The target is a DUF4157 domain-containing protein from Paenibacillus.

Target sequence: MQLREVKRLAEQAGVGLDGVKIKIIRDPEMLDVPFAGWANPNGKEIQLYPNAFINEEQLIKTLAHERTHIFQVRIYGHAADDSMLRLFEDGAYGIEDTFWDYFKKKGN

Starting nanobody binder, numbered sequentially along its chain: QVQLQESGGGLVQAGGSLRLSCAASGSVSDINTAGWYRQAPGKQREFVAISARRTTKYAGSVKGRFTISRDNAKNTVYLQMNSLEPEDTAVYYCNVIIFDDPYWGQGTQVTVSA

In silico complex, binder last:
């Protein structure tokens, strides 16, 4: 999937990417990794791994998930311990269905 | 275009309790992540409490005395402050992350007298 198409889908899903670089990871050694995305602690980059591209639902949820991490890092700083990491993941998983449902409604 | 309004601050004697509220208004979806910070005169803003769906974390100085909670039906985040000490005197700020963006409140004063 091309970066331009990823950005277009993010826009349709309401995932704002202002000041955020998107990097698609195409490394063959990453085909089997269990995670779909990563938000750079610098608050300015999202990386998408092969598992993000299984289907549109997974891509939209991954984008929403990692964007939430961008907001969390910008507001609260880098998560310095495991308890803060788990809290950030709890929040990021909690938003995924909201963005997916919004995207589906736009596709009527 | 969400606005946050903090309330519930005021003057209280040491050992007393206050409950702060942070109400979100406008086009509000579910609150994802919410937090409380405070700033005393001449000091930097410091972390107090943070909450997501099922997890919470507190600053060491307030753990066991303060409780963050939320009522999603009212789009409101609370901070229950018990066993207040003069060192808790500060302006308390809430913030939230919701569907479209993060938002900040204007602050509410808490003053704890000896």
């Amino acid at each position: 999937m091309q970066l331009r198409e990823v950005k277009r889908l993010a826009e349709q899903a309401g995932v704002g990417l202002d000041g955020v670089k998107i990097k698609i990871i195409r490394d063959p050694e990453m085909l089997d990794v269990p995670f779909a995305g990563w938000a750079n602690p610098n608050g300015k980059e999202i990386q998408l791994y092969p598992n993000a591209f299984i289907n549109e639902e997974q891509l939209i949820k991954t984008l929403a998930h990692e964007r939430t991490h961008i907001f969390q890092v910008r507001i609260y700083g880098h998560a310095a311990d495991d308890s803060m990491l788990r809290l950030f993941e709890d929040g990021a998983y909690g938003i995924e269905d909201t963005f997916w449902d919004y995207f589906k409604k736009k596709g009527n | 275009q969400v606005q946050l309004q903090e309330s519930g601050g005021g003057l209280v004697q040491a050992g007393g309790s206050l409950r702060l509220s942070c109400a979100a208004s406008g086009s509000v979806s579910d609150i994802n992540t919410a937090g409380w910070y405070r700033q005393a005169p001449g000091k930097q803003r410091e972390f107090v409490a943070i909450s997501a769906r099922r997890t919470t974390k507190y600053a060491g100085s307030v753990k066991g005395r303060f409780t963050i909670s939320r009522d999603n039906a009212k789009n409101t985040v609370y901070l229950q402050m018990n066993s207040l000490e003069p060192e808790d005197t500060a302006v308390y700020y809430c913030n939230v992350i919701i569907f479209d963006d993060p938002y900040w409140g204007q602050g509410t004063q808490v003053t704890v007298s000896a």

All structures here were modelled, so every effect on binding is a prediction rather than a measurement.

## Round 1: p.Pro102Val

In the modelling, p.Pro102Val appeared neutral for binding. Binder Pro102, in CDR3, rested against target Phe71 and Ile75, and valine did the same. Either compact, nonpolar side chain seemed to suit this greasy patch. The starting design remained the incumbent.

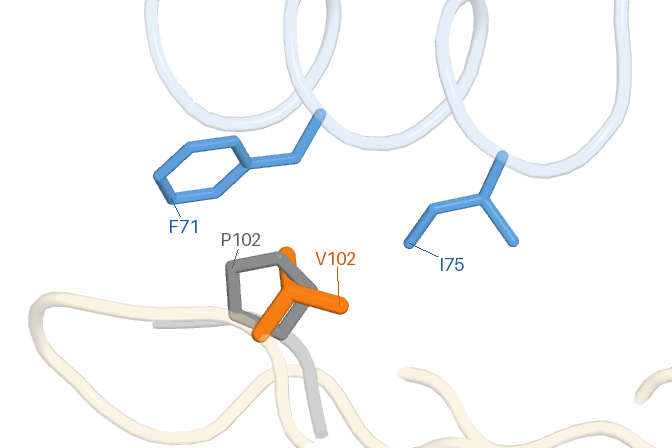
Binder p.Pro102Val beside target Phe71 and Ile75, with the old side chain gray, the new orange and target residues blue. Only one of the repeated predictions is pictured each time, with dashes for its possible hydrogen bonds; the text goes by what most predictions agree on, which may be fewer bonds.

## Round 2: p.Asn95Gly and p.Asp100Asn

For p.Asn95Gly with p.Asp100Asn, both in CDR3, the predicted binding verdict was an improvement. Binder Asn95 had packed against and hydrogen-bonded to target Tyr76; glycine bonded through its backbone instead. Binder Thr33 and Ile97 also gained contacts with that tyrosine, perhaps because removing a side chain made room.

Binder Asp100 had only grazed the target, whereas asparagine hydrogen-bonded to target Gly14 and Arg67 and lay against target Arg67 and Phe99. Binder Asp101 gained a salt bridge to that arginine. Both substitutions entered the incumbent, their contributions unresolved.

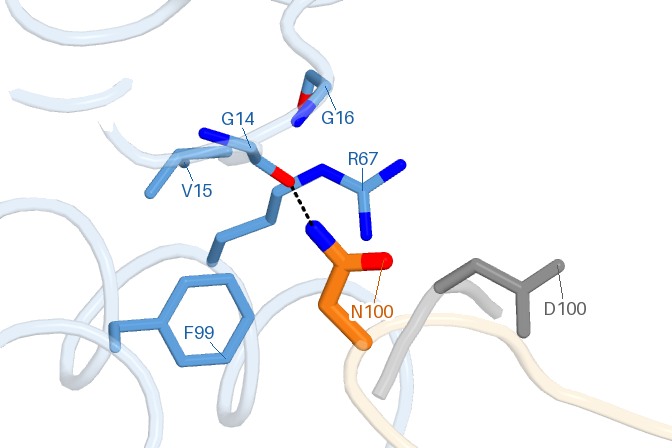
Binder p.Asp100Asn near target Gly14, Arg67 and Phe99, with the old binder overlaid on the new pose.

## Round 3: p.Gly95Asn

With p.Gly95Asn, the modelled complex seemed far more loosely bound. Binder Gly95 had hydrogen-bonded to target Tyr76, but restoring asparagine left no reliable pose. The starting design had accommodated asparagine, so it was not forbidden, but this reversal pointed to glycine as the useful half of round 2. Glycine stayed.

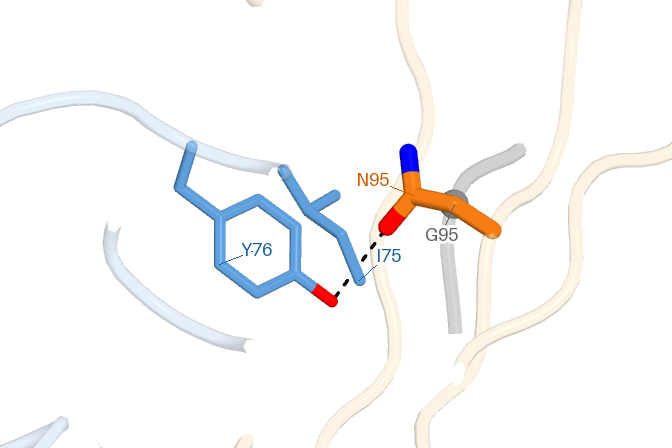
Binder p.Gly95Asn beside target Ile75 and Tyr76.

## Round 4: p.Thr55Asp

Compared with the incumbent, p.Thr55Asp was predicted to reduce affinity. Binder Thr55, in CDR2, packed against target Leu87 and Asp90, bonding to the latter through both backbone and side chain. Aspartate kept the backbone bond but replaced a hydrogen-bond donor with a negative charge beside Asp90. Repulsion probably added to the loss, and threonine was retained.

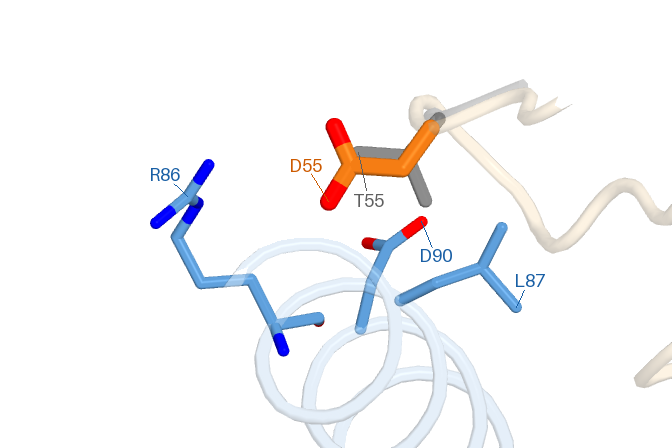
Binder p.Thr55Asp near target Arg86, Leu87 and Asp90.

## Round 5: p.Arg53Asn and p.Tyr103His

Together, p.Arg53Asn and p.Tyr103His appeared to boost computed binding. In CDR2, binder Arg53 had formed a salt bridge with target Asp90. Asparagine offered a neutral hydrogen bond and packing there, while still touching target Gly94. At binder position 103 in CDR3, both rings only brushed target Ile75. Binder Asn100 and Asp101 lost their bonds to target Arg67. The contacts did not readily explain the gain, but both substitutions were carried forward.

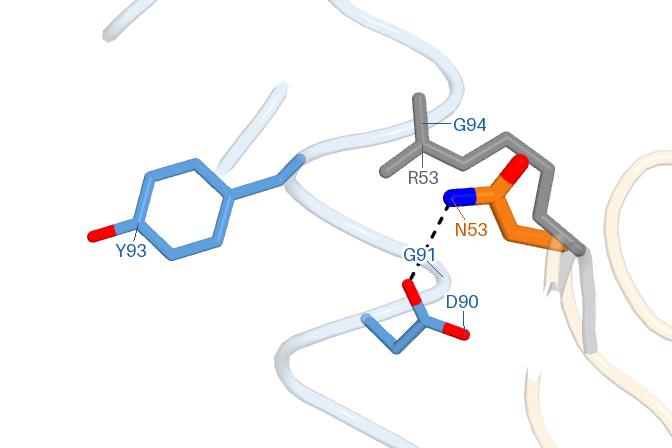
Binder p.Arg53Asn near target Asp90, Gly91, Tyr93 and Gly94.

## Round 6: p.Thr33Ser

The predicted verdict on p.Thr33Ser was weaker binding. Binder Thr33, in CDR1, packed against target Tyr76 and bonded to it through the backbone. Serine added a side-chain hydrogen bond but lost the packing, and binder Ile97 lost contact with target Ile75. Threonine's methyl group was apparently worth more than extra polar bonding, so it stayed.

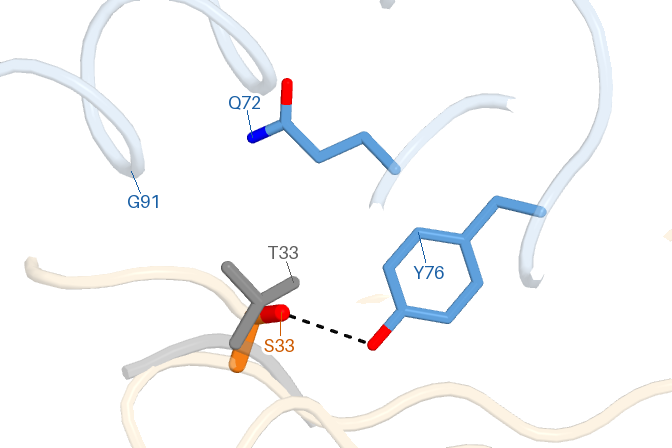
Binder p.Thr33Ser near target Gln72, Tyr76 and Gly91.

## Round 7: p.Thr56Gly

With p.Thr56Gly, the complex seemed much more loosely bound in the model. Both residues at this binder position scarcely reached target Leu87, so contacts did not explain the drop. Glycine may have made CDR2 too flexible to hold its neighbours in place. The incumbent stood.

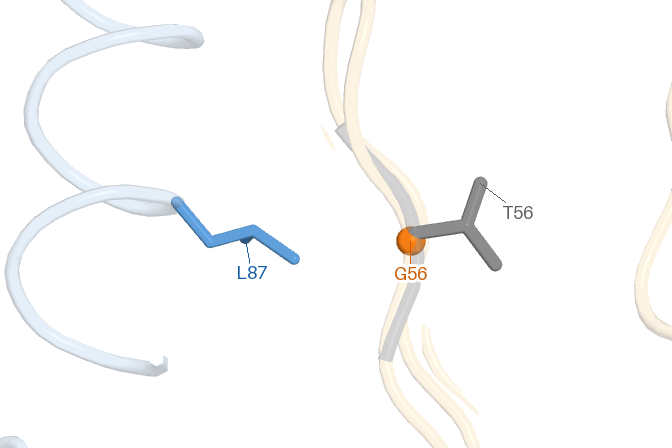
Binder p.Thr56Gly near target Leu87.

## Round 8: p.Asn53Arg

Relative to the incumbent, p.Asn53Arg was predicted to preserve affinity. Arginine exchanged binder Asn53's side-chain bond to target Asp90 for a backbone bond and still touched target Gly94, without recovering the salt bridge. Asparagine stayed. Because this reversal made little difference, binder His103 was the likelier source of the gain in round 5.

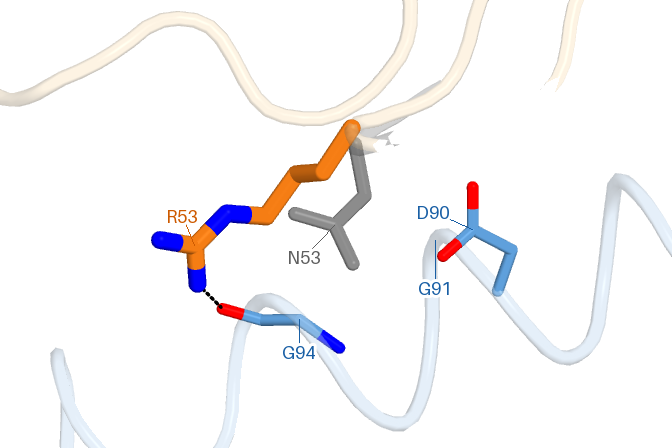
Binder p.Asn53Arg near target Asp90, Gly91 and Gly94.

## Round 9: p.Phe99Trp

By the calculations, p.Phe99Trp appeared neutral for binding. Binder Phe99, in CDR3, nestled against target Thr98, Phe99 and Tyr102. Tryptophan kept these partners and added a backbone bond to target Arg67. This aromatic patch seemed to accept a larger ring without rewarding it, and phenylalanine remained.

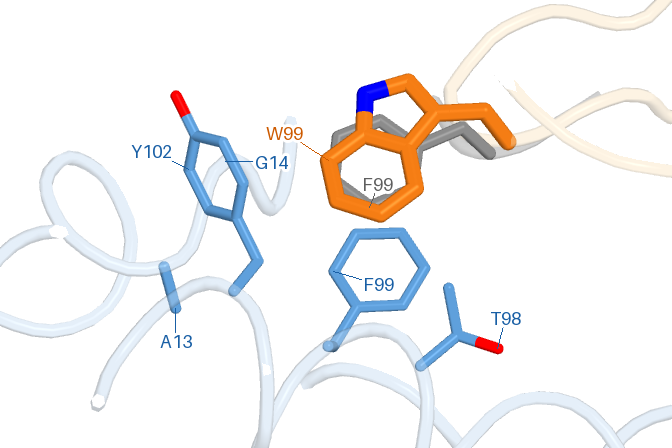
Binder p.Phe99Trp near target Thr98, Phe99 and Tyr102.

## Round 10: p.Gly35Asn and p.Asn100Thr

For p.Gly35Asn with p.Asn100Thr, the computed verdict was much worse binding. Binder Gly35, in CDR1, had lain just within reach of target Tyr76, while binder Asn100 bonded to the target's Gly14 backbone and touched its Phe99. No dependable pose emerged. Crowding near Tyr76 was one possible cause, but neither substitution was isolated, and both were dropped.

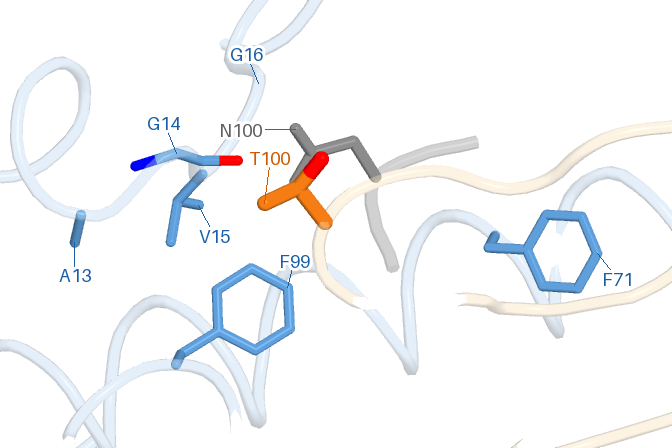
Binder p.Asn100Thr near target Gly14, Phe71 and Phe99.

## Round 11: p.Gly35Arg and p.Val96His

With p.Gly35Arg and p.Val96His, the predicted complex seemed far looser. Binder Gly35 had skimmed target Tyr76, and binder Val96, in CDR3, the same tyrosine and target Ile75. The variant could not be placed with confidence. Larger polar side chains may have crowded the interface or disturbed the nanobody's own fold. Neither was kept.

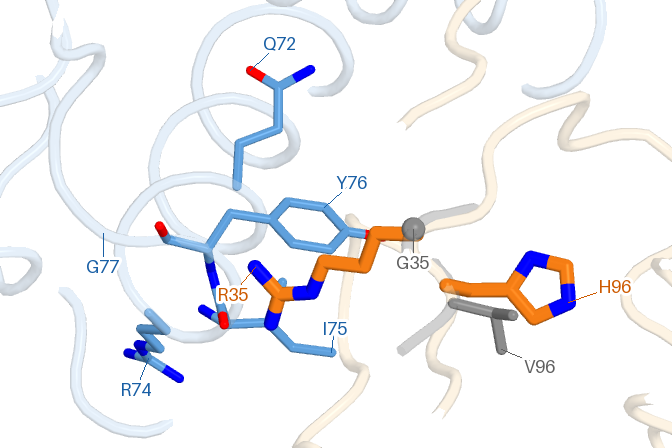
Binder p.Gly35Arg and p.Val96His near target Ile75 and Tyr76, with the variant overlaid on the earlier pose.

## Round 12: p.Asn53Thr and p.Val96Asp

The pair p.Asn53Thr and p.Val96Asp was predicted to reduce affinity sharply against the incumbent. At binder position 53, threonine bonded to target Asp90 only through its backbone and lost asparagine's packing on Asp90 and Gly94. Binder Asp96, like valine, hardly touched the target, but may have placed a charge in nonpolar surroundings. Either could have been responsible, and both were discarded.

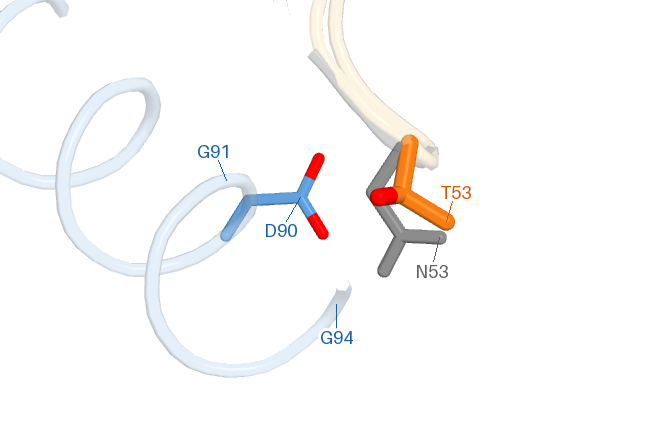
Binder p.Asn53Thr near target Asp90, Gly91 and Gly94.

## Round 13: p.Asn32Tyr and p.Ile50Asp

In the predictions, p.Asn32Tyr with p.Ile50Asp appeared to compromise binding severely. Binder Asn32, in CDR1, had bonded to the target's Gly91 backbone and touched its Ile95. Binder Ile50, in CDR2, had covered target Tyr76, Met84 and Leu87. No trustworthy pose remained. A bulky ring against a helix backbone and a charge on a hydrophobic patch were both plausible liabilities. The incumbent was unchanged.

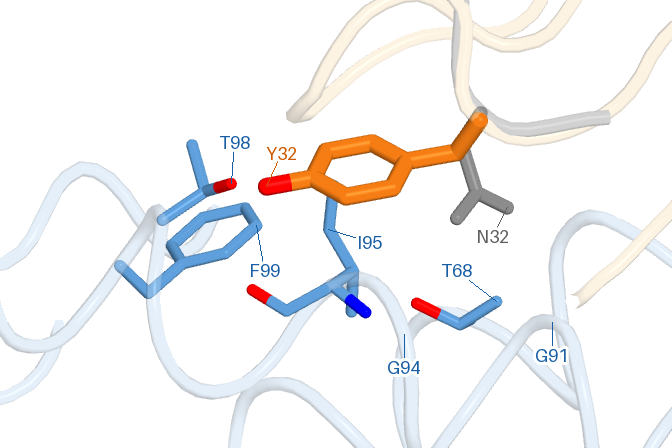
Binder p.Asn32Tyr near target Gly91, Gly94 and Ile95, with the variant overlaid on the earlier pose.

## Round 14: p.Ile50Tyr and p.Pro102Glu

The modelled verdict on p.Ile50Tyr with p.Pro102Glu was far weaker binding. Both replaced nonpolar binder contacts: Ile50 with target Tyr76, Met84 and Leu87, and Pro102 with target Phe71 and Ile75. The resulting pose was too uncertain to interpret. Tyrosine may have been too large, or glutamate too polar. Neither was adopted.

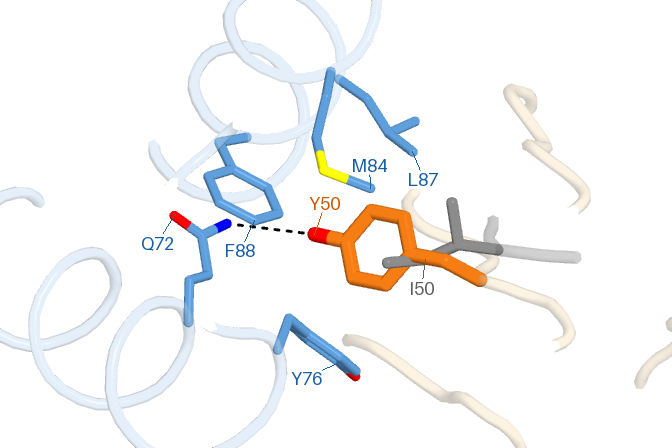
Binder p.Ile50Tyr near target Tyr76, Met84 and Leu87.

## Round 15: p.Asn100Asp

With p.Asn100Asp, the computed complex seemed more tightly bound. The binder gave up asparagine's contacts with target Gly14 and Phe99, and aspartate merely grazed target Arg67 and Phe71. Meanwhile, binder Phe99 gained a backbone bond to Arg67. A negative charge near that arginine may have helped, although direct contacts explained little. This reversal became the incumbent and further supported glycine as the source of round 2's gain.

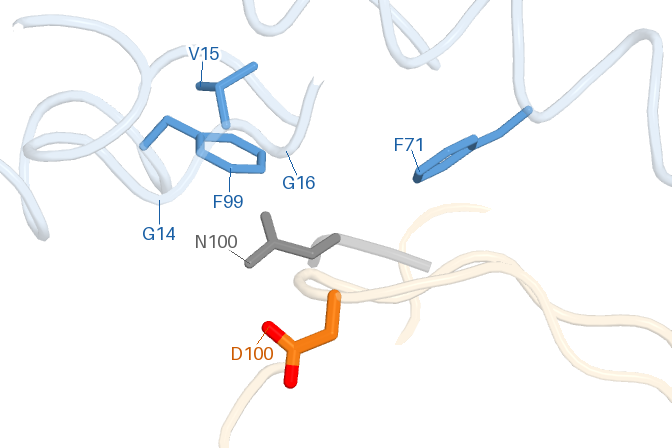
Binder p.Asn100Asp near target Gly14, Phe71 and Phe99.

## Round 16: p.Arg54Glu and p.Pro102Gly

Combining p.Arg54Glu and p.Pro102Gly was predicted to lower affinity relative to the incumbent. At binder position 54 in CDR2, glutamate kept the backbone bond to target Asp90 but lost arginine's salt bridge. Binder Gly102 largely vacated target Phe71 and Ile75, and binder Asn53 and Ile97 also lost some packing. Either substitution could have accounted for the decline, and both were set aside.

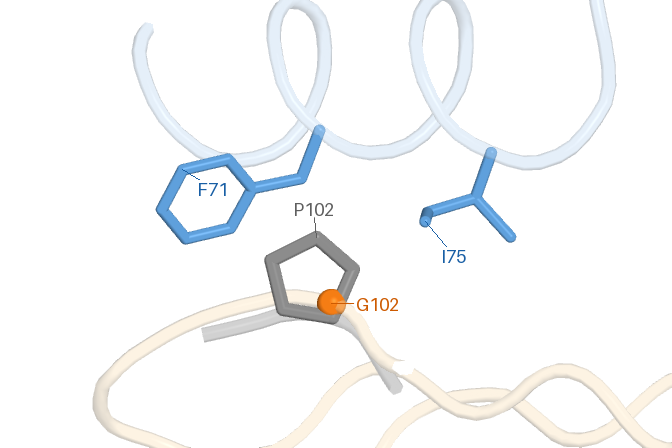
Binder p.Pro102Gly beside target Phe71 and Ile75.

## Round 17: p.Asn32Arg and p.Ile97Leu

According to the modelling, p.Asn32Arg with p.Ile97Leu appeared to weaken binding greatly. Binder Asn32 had fitted against target Gly91 and Ile95, and binder Ile97 among target Phe71, Gln72, Ile75 and Tyr76. No credible pose was found. Arginine's length or leucine's different branching may have spoiled the fit. Neither was carried forward.

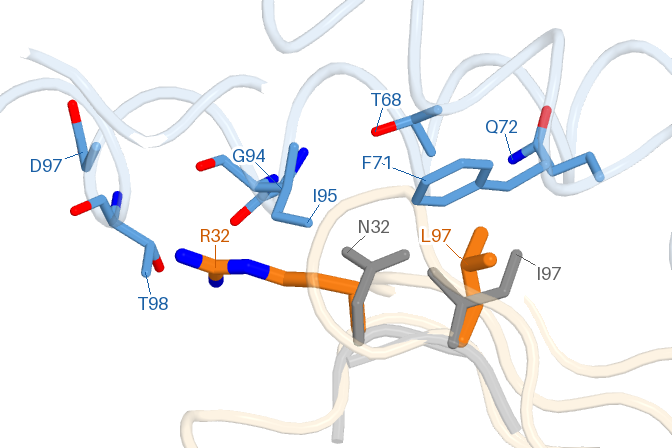
Binder p.Asn32Arg and p.Ile97Leu near target Phe71, Gln72 and Ile95, with the variant overlaid on the earlier pose.

## Round 18: p.Ala52Phe and p.Arg54Gln

For p.Ala52Phe with p.Arg54Gln, the predicted verdict was much poorer binding. Binder Ala52, in CDR2, had sat against target Leu87, and binder Arg54 had paired with target Asp90. The variant had no convincing pose. Phenylalanine may have overfilled a tight space, while neutral glutamine could not form the salt bridge. Both were rejected.

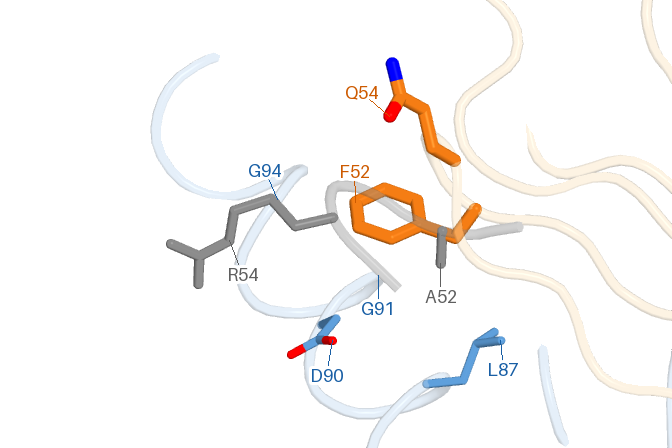
Binder p.Ala52Phe and p.Arg54Gln near target Leu87, Asp90 and Gly94.

## The final design

The round 15 incumbent was best overall, differing from the start by p.Arg53Asn, p.Asn95Gly and p.Tyr103His. It was predicted to bind far better than the starting design, with moderate confidence in its modelled interface.

Final sequence: QVQLQESGGGLVQAGGSLRLSCAASGSVSDINTAGWYRQAPGKQREFVAISANRTTKYAGSVKGRFTISRDNAKNTVYLQMNSLEPEDTAVYYCGVIIFDDPHWGQGTQVTVSA

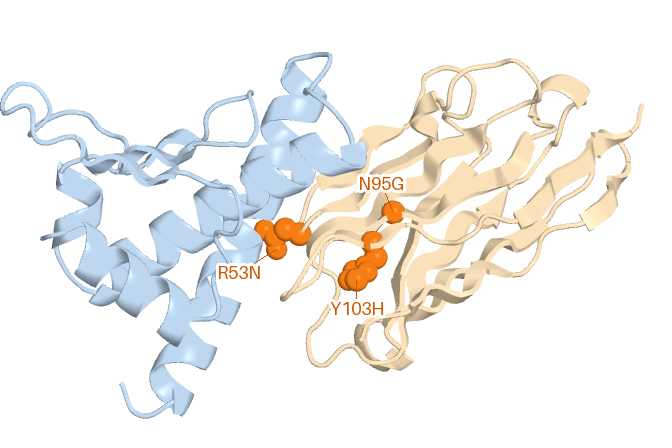
The final complex, with the target pale blue, the binder pale orange and side chains differing from the start as orange spheres.

## What the predictions favored

The predictions favored close, largely nonpolar packing around target Phe71, Ile75 and Tyr76. On the binder, this meant glycine at 95, threonine rather than serine at 33, and proline or valine at 102, supported by Ile97 and framework Tyr37 and Trp104. Binder Ile50 and Ala52 covered the neighbouring hydrophobic surface around target Leu87, and either phenylalanine or tryptophan at binder position 99 suited the patch around target Tyr102.

Target Asp90 was the polar anchor, met by binder Thr55, Arg54 and either asparagine or arginine at 53. Binder Lys57 paired with target Asp81, and binder Asn32 bonded to the target's Gly91 backbone. At the binder's margins, the predictions preferred Thr56, Asp100 and probably His103, despite little direct contact.

The clearest things to avoid were negative charge beside target Asp90, glycine at binder position 56 and a return to asparagine at 95. Added bulk or charge at binder positions 32, 35, 50, 52 and 96 also fared badly, though only in paired substitutions, which left the individual causes uncertain.